Researcher: The site on BolA, a cell division protein from Gammaproteobacteria, features a helix aspartate that both chains of our antibody Fv reach.

The target is: METNQVETLLKDALSLDEIIVKANGSHYEVIAVGTCFDGLRRLKREQLIYGPLMDTIKDGTIHAVSIRAFTPDEWQKERKFILPQ

The starting Fv is: VH: EVQLQESGPSLVKPSQTLSLTCSVTGDDILYGKWSWIRKFPGNKLEYMGYIIAGDSNYYHPSLKSRISITRDTSKNQYYLQLNSVTTEDTATYYCARSPLEYWGQGTSVTVSS VL: DIVLTQSPATLSVTPGDSVSLSCRASQSIELNLHWYQQKSHESPRLLIKYGNLRASGIPSRFSGSGSGTDFTLSINSVETEDFGMYFCQQSKSNLRTFGGGTKLEIK

Predicted complex (target, then binder):
Amino acid sequence: METNQVETLLKDALSLDEIIVKANGSHYEVIAVGTCFDGLRRLKREQLIYGPLMDTIKDGTIHAVSIRAFTPDEWQKERKFILPQ
Amino acid sequence: EVQLQESGPSLVKPSQTLSLTCSVTGDDILYGKWSWIRKFPGNKLEYMGYIIAGDSNYYHPSLKSRISITRDTSKNQYYLQLNSVTTEDTATYYCARSPLEYWGQGTSVTVSS
Amino acid sequence: DIVLTQSPATLSVTPGDSVSLSCRASQSIELNLHWYQQKSHESPRLLIKYGNLRASGIPSRFSGSGSGTDFTLSINSVETEDFGMYFCQQSKSNLRTFGGGTKLEIK
Repeated sequence: METNQVETLLKDALSLDEIIVKANGSHYEVIAVGTCFDGLRRLKREQLIYGPLMDTIKDGTIHAVSIRAFTPDEWQKERKFILPQ
Repeated sequence: EVQLQESGPSLVKPSQTLSLTCSVTGDDILYGKWSWIRKFPGNKLEYMGYIIAGDSNYYHPSLKSRISITRDTSKNQYYLQLNSVTTEDTATYYCARSPLEYWGQGTSVTVSS
Repeated sequence: DIVLTQSPATLSVTPGDSVSLSCRASQSIELNLHWYQQKSHESPRLLIKYGNLRASGIPSRFSGSGSGTDFTLSINSVETEDFGMYFCQQSKSNLRTFGGGTKLEIK
């Protein structure tokens, strides 16, 4: 599954400002930015990302997903530590 | 597993309001995009709109003046209201979750005097 | 509006044939194209999502290809259960649109 397909799927399912997906084999790292995360704890933010991906995880297309979810304000502060390139 | 079920009247008179309910099990409607789609006689499908937490609802431009999509998270239900119906609103109505992998069975609505 | 044009309108085949159904978008939709099957008196069934990803439980004889404006649904060795309507749908814009459909019927 291509990383841009994962990005498109998540943008279709959620109201996101920014999405970054990296893959290492069947392991995916998702960075999602959106106001939909405002006021939500980490576990709930992760559930919002897992939901749209569940069928692809269940069929083995995606083996593991690590999720980092930010509000736009949090992202403005954190992006320089996560995107050094 | 996510399941959706439409309910409401099968016959509505012109100028009245069509009100439909989508009952959802297996998922929390507070999260995600929850849609209404209709299929006209002749197999034409039309996306009517969605409701989503944390952002404004989206409505088809041609329906914007007379459509409303609402929800009741305590019942895990969301609703379609279409005002001032005409015979052109005769269709099968579906609720669906985005991405559109999960659809209800559909409910047939006839608008006739 | 993004217009999706499906061709052919009707495709008559014998079980065992392999077929291709076309969907053309009026502007680039990248990979934001999905394919559905709908049989009489049933709700649409998602076959292919995001250009080429099979939905859960869909047989491998169904495959999708294309990107941008030209998309194809392929059915390798049609089975009797495959007859019905096929629709493409785009999700590039908030105004989702569907193609007019292709009827797959027994010859």

What surrounds that aspartate?

Modeller: It is D12, and it meets H:K33, L:Y50 and L:R96. H: and L: mark the antibody's heavy and light chains, each numbered sequentially, and unprefixed residues are the target's. The light chain lies along Q5, T8 and L9, while the heavy chain reaches A13 to S15, K44, L48 and D55. Every structure here, and every gain, loss or tie, is a computational estimate rather than a measurement.

Researcher: Do H:Y31M, H:G32L and H:Y102Q together make it a weaker binder?

Modeller: Yes, it is predicted to be weaker. The variant gives up the H:Y31 ring against K44 and L48 and the H:Y102 hydrogen bond to D55, and adds bulk where glycine grazes A13. It cannot be placed reliably, so the new contacts are unknown.

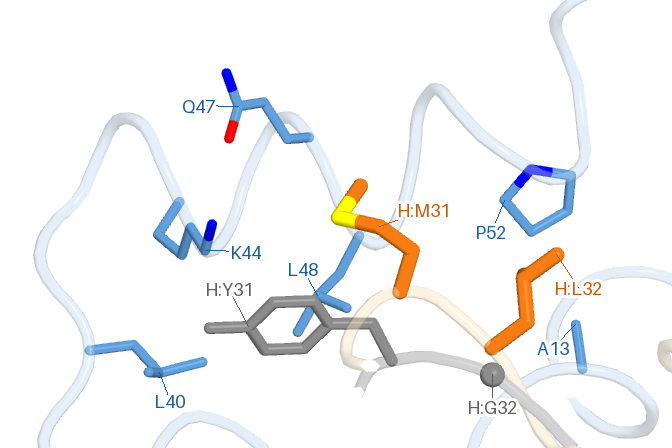
H:Y31M and H:G32L near A13, K44 and L48, with old side chains gray, new ones orange and target residues blue. Dashes in these pictures mark polar contacts in a single prediction; only those that persist from model to model count as bonds in the text.

Researcher: With L:Y50F and L:L53N, would binding suffer?

Modeller: Yes, predicted binding suffers badly, and no dependable pose emerges. L:Y50 rests on T8 and L9 and hydrogen-bonds to D12, which phenylalanine has no hydroxyl to do. Asparagine also puts a polar group where leucine covers M1 and Q5. Either could matter.

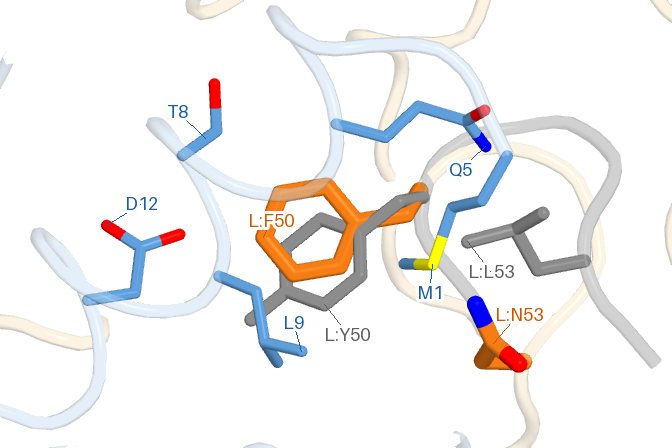
L:Y50F and L:L53N with M1, Q5, T8, L9 and D12.

Researcher: Will the target be bound less tightly after H:S98Y, L:L31Q and L:Y50N?

Modeller: Yes, far less tightly, by prediction. The ring over T8 and L9 goes, the leucine against Q5 turns polar, and a large side chain replaces a serine that only brushes D12 and A13. The pose is too uncertain to assign blame.

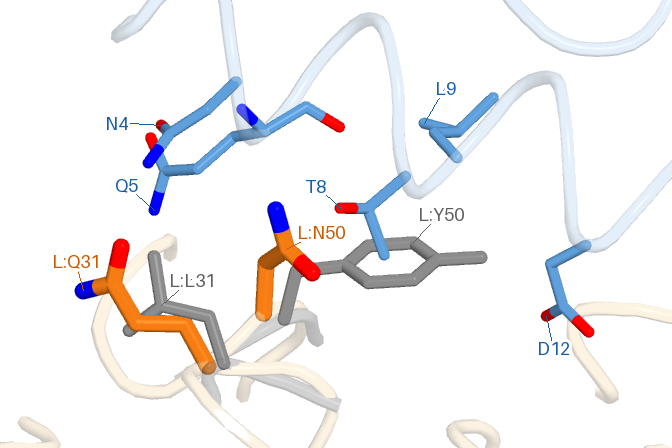
L:Y50N and L:L31Q near Q5, T8, L9 and D12, with the variant laid onto the earlier design's pose.

Researcher: Characterise the effect of H:E101D.

Modeller: Neutral: computed binding is about the same, so we keep the starting design. The glutamate sits near D55, which has the same charge, and the shorter aspartate makes no lasting contact. H:P99 and L:S91 gain contacts with D12, yet there is no net benefit, which suggests the repulsion costs little.

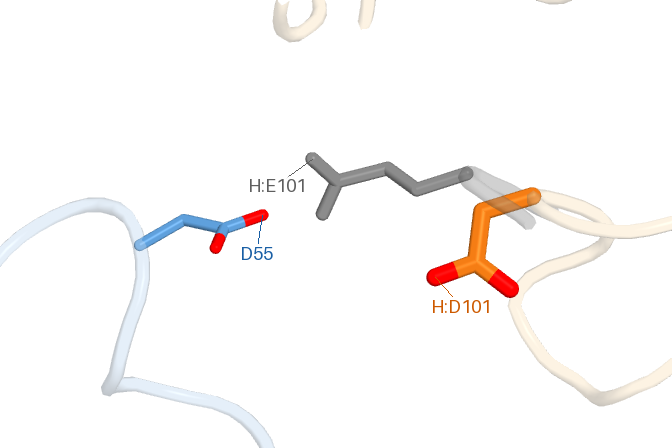
H:E101D and the target's D55.

Researcher: Would H:E101R, L:E30S and L:R96L leave it binding any differently from the best design so far?

Modeller: Yes, much more weakly in the prediction, with no trustworthy pose. Arginine could in principle pair with D55, and L:E30 has no stable contact to lose. L:R96L removes the only salt bridge to D12, a plausible but unproven cause.

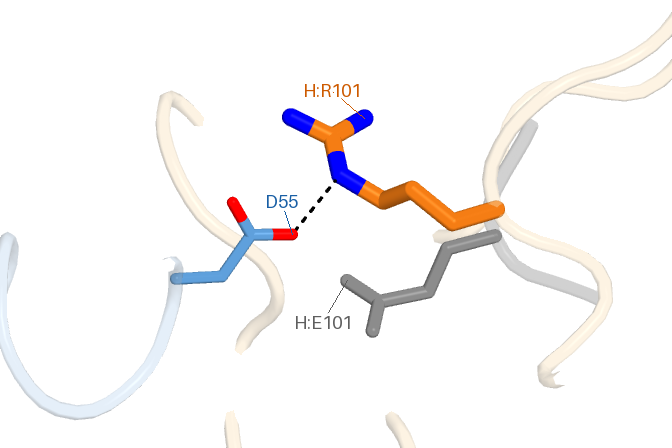
H:E101R and the target's D55.

Researcher: Do H:Y31E, L:Y50H and L:R96L weaken it?

Modeller: Yes, it is predicted to be far weaker. D12 loses both its tyrosine and its arginine partner, and a charged side chain replaces the ring lying on K44 and L48. The binding mode is unresolved, so these losses cannot be separated.

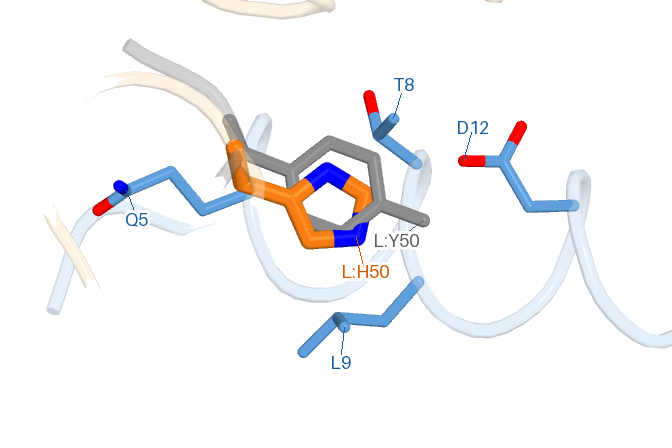
L:Y50H with Q5, T8, L9 and D12.

Researcher: If we make H:Y102F, does binding suffer?

Modeller: No, it is expected to hold about steady, and the substitution is not kept. The hydrogen bond to D55 goes with the hydroxyl, and phenylalanine makes no persistent contact. That bond seems dispensable, perhaps because water serves D55 just as well.

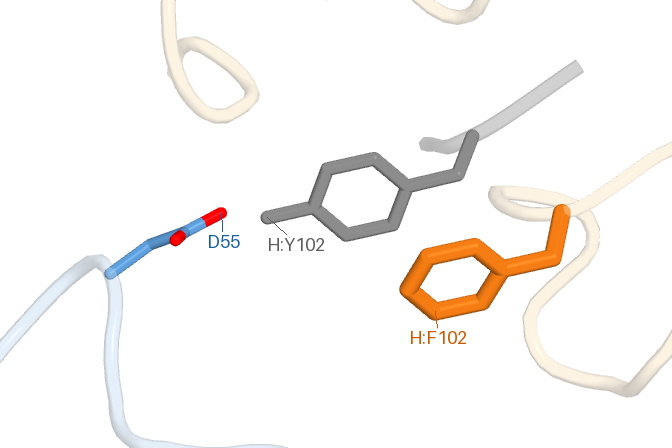
H:Y102F and the target's D55.

Researcher: Is the target held less tightly after H:Y31D, H:S98Y and L:Y50T?

Modeller: Yes, modelled binding is looser. Small polar residues replace the rings on K44 and L48 and on T8 and L9, and they probably cannot cover those surfaces. With no reliable pose, what H:Y98 does near D12 is unknown.

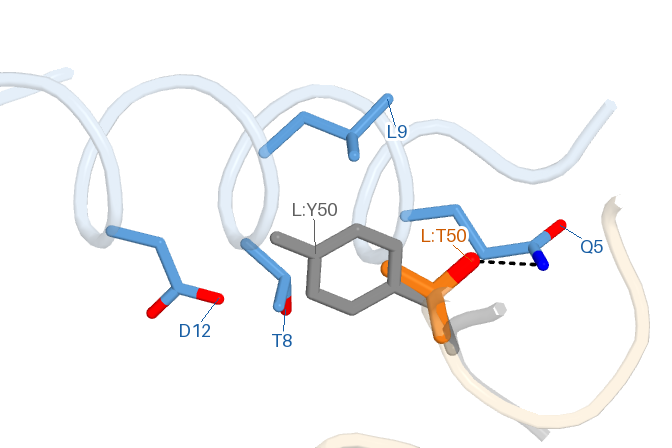
L:Y50T with Q5, T8, L9 and D12.

Researcher: What is the effect of H:G32Y, H:S56R and L:L31V?

Modeller: Favourable: predicted binding improves, and this becomes the best design so far. Where glycine hardly reaches A13, tyrosine lies against A13, L14, L48 and P52 and hydrogen-bonds to the backbone of L48. H:R56 gains a hydrogen bond to S15, L:V31 keeps the contact with Q5, and L:N32 now meets T8. Covering a hydrophobic patch is an attractive explanation, though the substitutions share the credit.

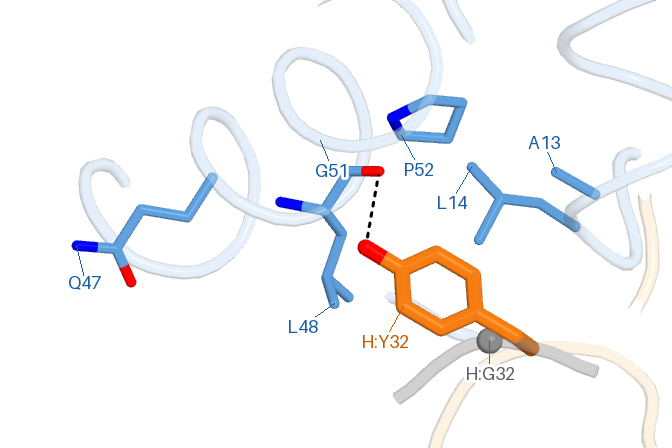
H:G32Y among A13, L14, L48 and P52.

Researcher: Would H:Y32L with H:E101R bind any differently from that design?

Modeller: Yes, more weakly, as modelled. Leucine still touches A13, L14 and P52 but loses L48, hydrogen bond included, and H:I52 and H:R56 let go of S15. H:R101 turns the repulsion at D55 into a salt bridge, and L:K49 gains a hydrogen bond to T56, but these apparently do not compensate.

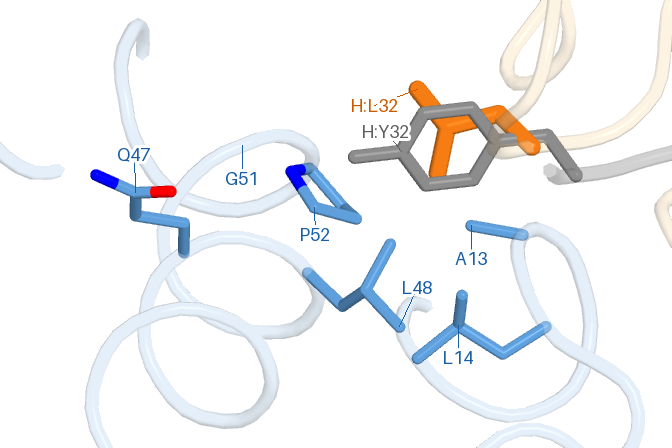
H:Y32L among A13, L14, L48 and P52.

Researcher: Do H:K33H, H:I52E and L:V31Y make a weaker binder?

Modeller: Yes, a weaker one is predicted. Histidine trades the lysine's backbone bond at K11 for one at D12, and contacts L14 and S15. Glutamate hydrogen-bonds to S15 but no longer covers L14, H:R56 loses S15, and L:Y31 stays on Q5. Removing a positive charge and adding a negative one near D12 may be the cost.

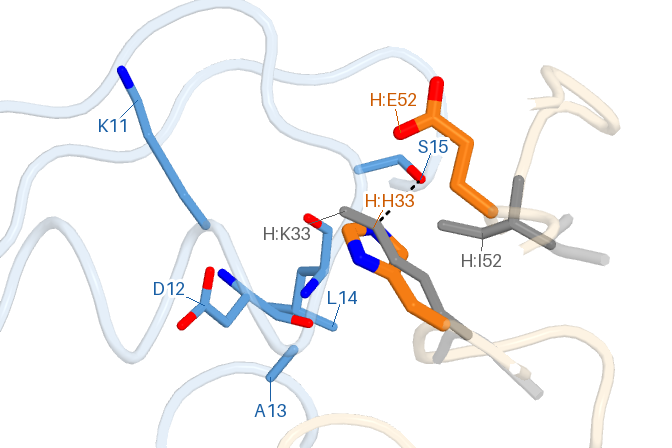
H:K33H and H:I52E beside the stretch from K11 to S15.

Researcher: Would binding suffer with H:I52G alone?

Modeller: No, computed binding actually improves, and we carry it forward. Glycine gives up the isoleucine's contacts with L14 and S15, and H:R56 loses its bond to S15, while H:A53 now rests on C36. The contacts do not fully explain the gain; a smaller, more flexible residue may let the loop settle differently.

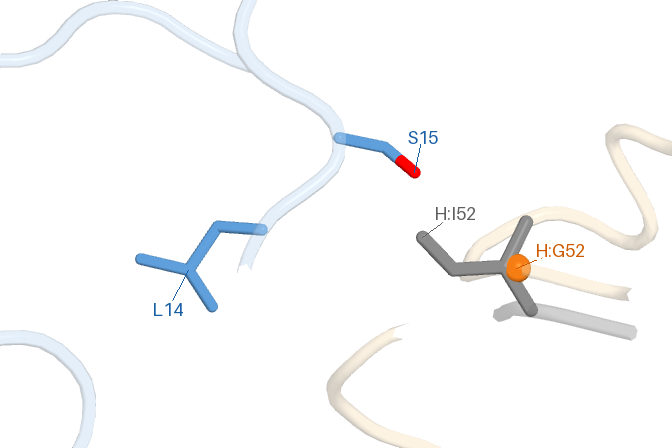
H:I52G beside L14 and S15.

Researcher: Will the target be bound less tightly after H:Y32L by itself?

Modeller: Yes, less tightly in the prediction. Leucine keeps A13 and L14 but loses L48, P52 and the backbone hydrogen bond. This isolates the position: tyrosine's reach and hydroxyl appear to offer more than hydrophobicity alone.

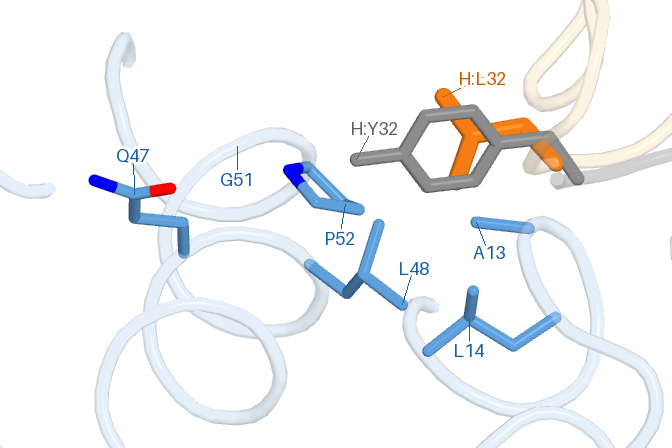
H:Y32L with A13, L14, L48 and P52.

Researcher: Characterise H:S98R with L:G51T.

Modeller: Favourable: modelled binding improves, and both are kept. Serine only skims D12 and A13, whereas arginine forms a salt bridge with D12 and hydrogen-bonds to its backbone. H:K33 gains contacts at L14 and S15, and L:K49 pairs with D55. L:51 stays clear of the target as either residue, so arginine is the likelier contributor, though an indirect effect of threonine is possible.

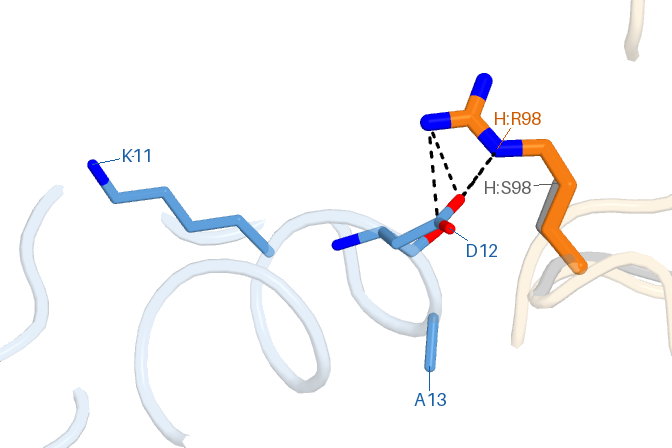
H:S98R beside K11, D12 and A13.

Researcher: Does H:R98Y change binding relative to the best design so far?

Modeller: Yes, it is predicted to bind more weakly. Tyrosine leans on D12 but makes neither the salt bridge nor the backbone bond, and H:K33 loses L14. New D12 contacts from H:K33, L:Y50 and L:S91 do not make up for it. I infer that this position benefits from charge more than bulk.

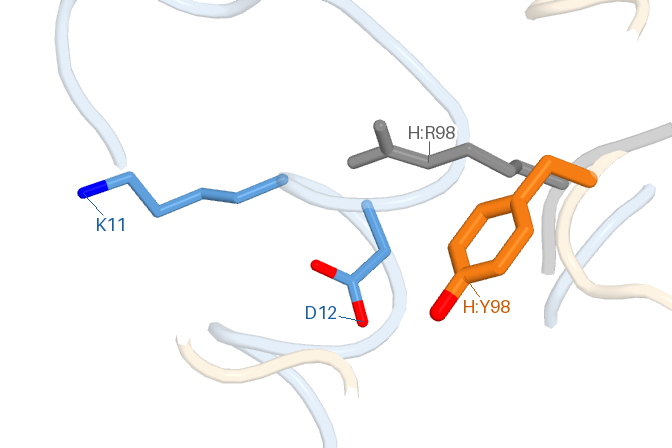
H:R98Y beside K11 and D12.

Researcher: Do H:L30T, H:G54R and L:R96L weaken the binder?

Modeller: No, it is predicted to be stronger, and all are carried forward. Where glycine makes no contact, H:R54 lies on T35 and forms a salt bridge with D38. H:30 stays off the target before and after. L:L96 gives up its salt bridge to D12, the backbone bonds from H:K33 to L14 and H:R98 to D12 go, and L:K49 leaves D55. H:R98 still pairs with D12, however, which may be why L:R96L is tolerated here but appears in much poorer variants that lack that arginine.

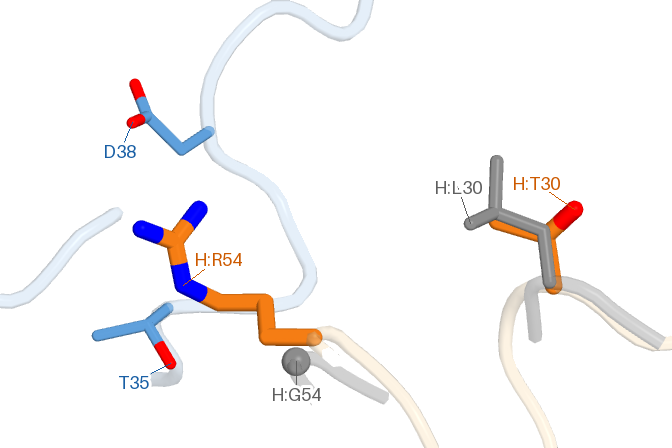
H:G54R and H:L30T, with the target's T35 and D38.

Researcher: If we make H:Y31L, H:Y32K and L:Y50H, would binding suffer?

Modeller: Yes, predicted binding suffers. H:L31 keeps L48 but loses L40 and K44, and H:K32 touches only L48, leaving A13, L14 and P52. L:H50 retains Q5, T8 and L9 and adds a hydrogen bond to T8, but loses the one to D12. Contacts from H:K33 and L:N32 also go, despite gains at N4 and D55. Reduced aromatic cover probably matters, though no single substitution can be blamed.

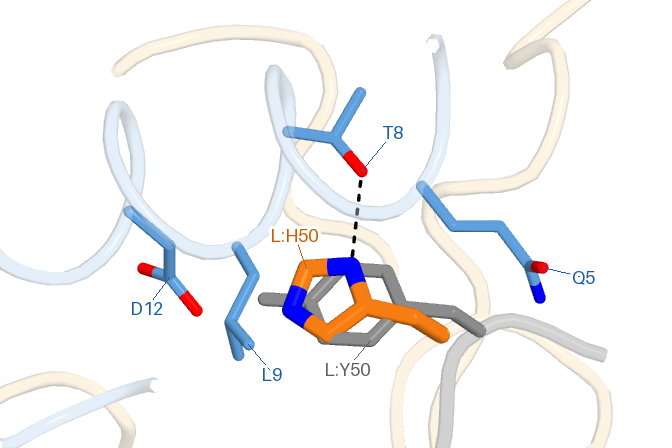
L:Y50H against Q5, T8, L9 and D12.

Researcher: Which design is best overall?

Modeller: The one carrying H:L30T, H:G32Y, H:I52G, H:G54R, H:S56R, H:S98R, L:L31V, L:G51T and L:R96L. It is predicted to bind far better than the start, with a confidently modelled interface.

Its sequence is: VH: EVQLQESGPSLVKPSQTLSLTCSVTGDDITYYKWSWIRKFPGNKLEYMGYIGARDRNYYHPSLKSRISITRDTSKNQYYLQLNSVTTEDTATYYCARRPLEYWGQGTSVTVSS VL: DIVLTQSPATLSVTPGDSVSLSCRASQSIEVNLHWYQQKSHESPRLLIKYTNLRASGIPSRFSGSGSGTDFTLSINSVETEDFGMYFCQQSKSNLLTFGGGTKLEIK

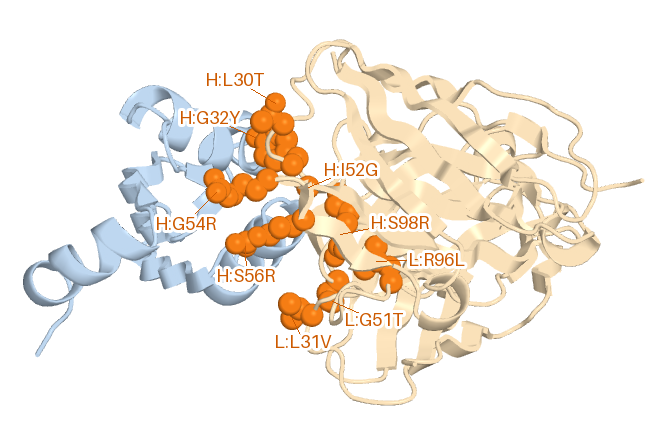
The whole final complex, with the target pale blue, the binder pale orange and side chains that differ from the start as orange spheres.

Researcher: What does this target want from a binder?

Modeller: The predictions favour a positive partner for D12, here arginine at H:98, with H:K33 alongside bonding to the target's backbone. They favour tyrosine at H:32, spanning A13, L14, L48 and P52, and glycine over isoleucine at H:52. Arginines at H:54 and H:56 suit D38 and T35, though neither is tested alone.

They also favour keeping H:Y31 on L40, K44 and L48, and L:Y50 on T8, L9 and D12. Every variant replacing either fares worse, although always with other substitutions present. Beside L:Y50, the residues L:V31, L:N32, L:N52 and L:L53 line the stretch from M1 to T8.

The changes to avoid are shrinking those tyrosines, trading the charge at H:98 for bulk, and leaving D12 without a salt bridge. Adjusting the contacts with D55 brings no predicted gain in these variants.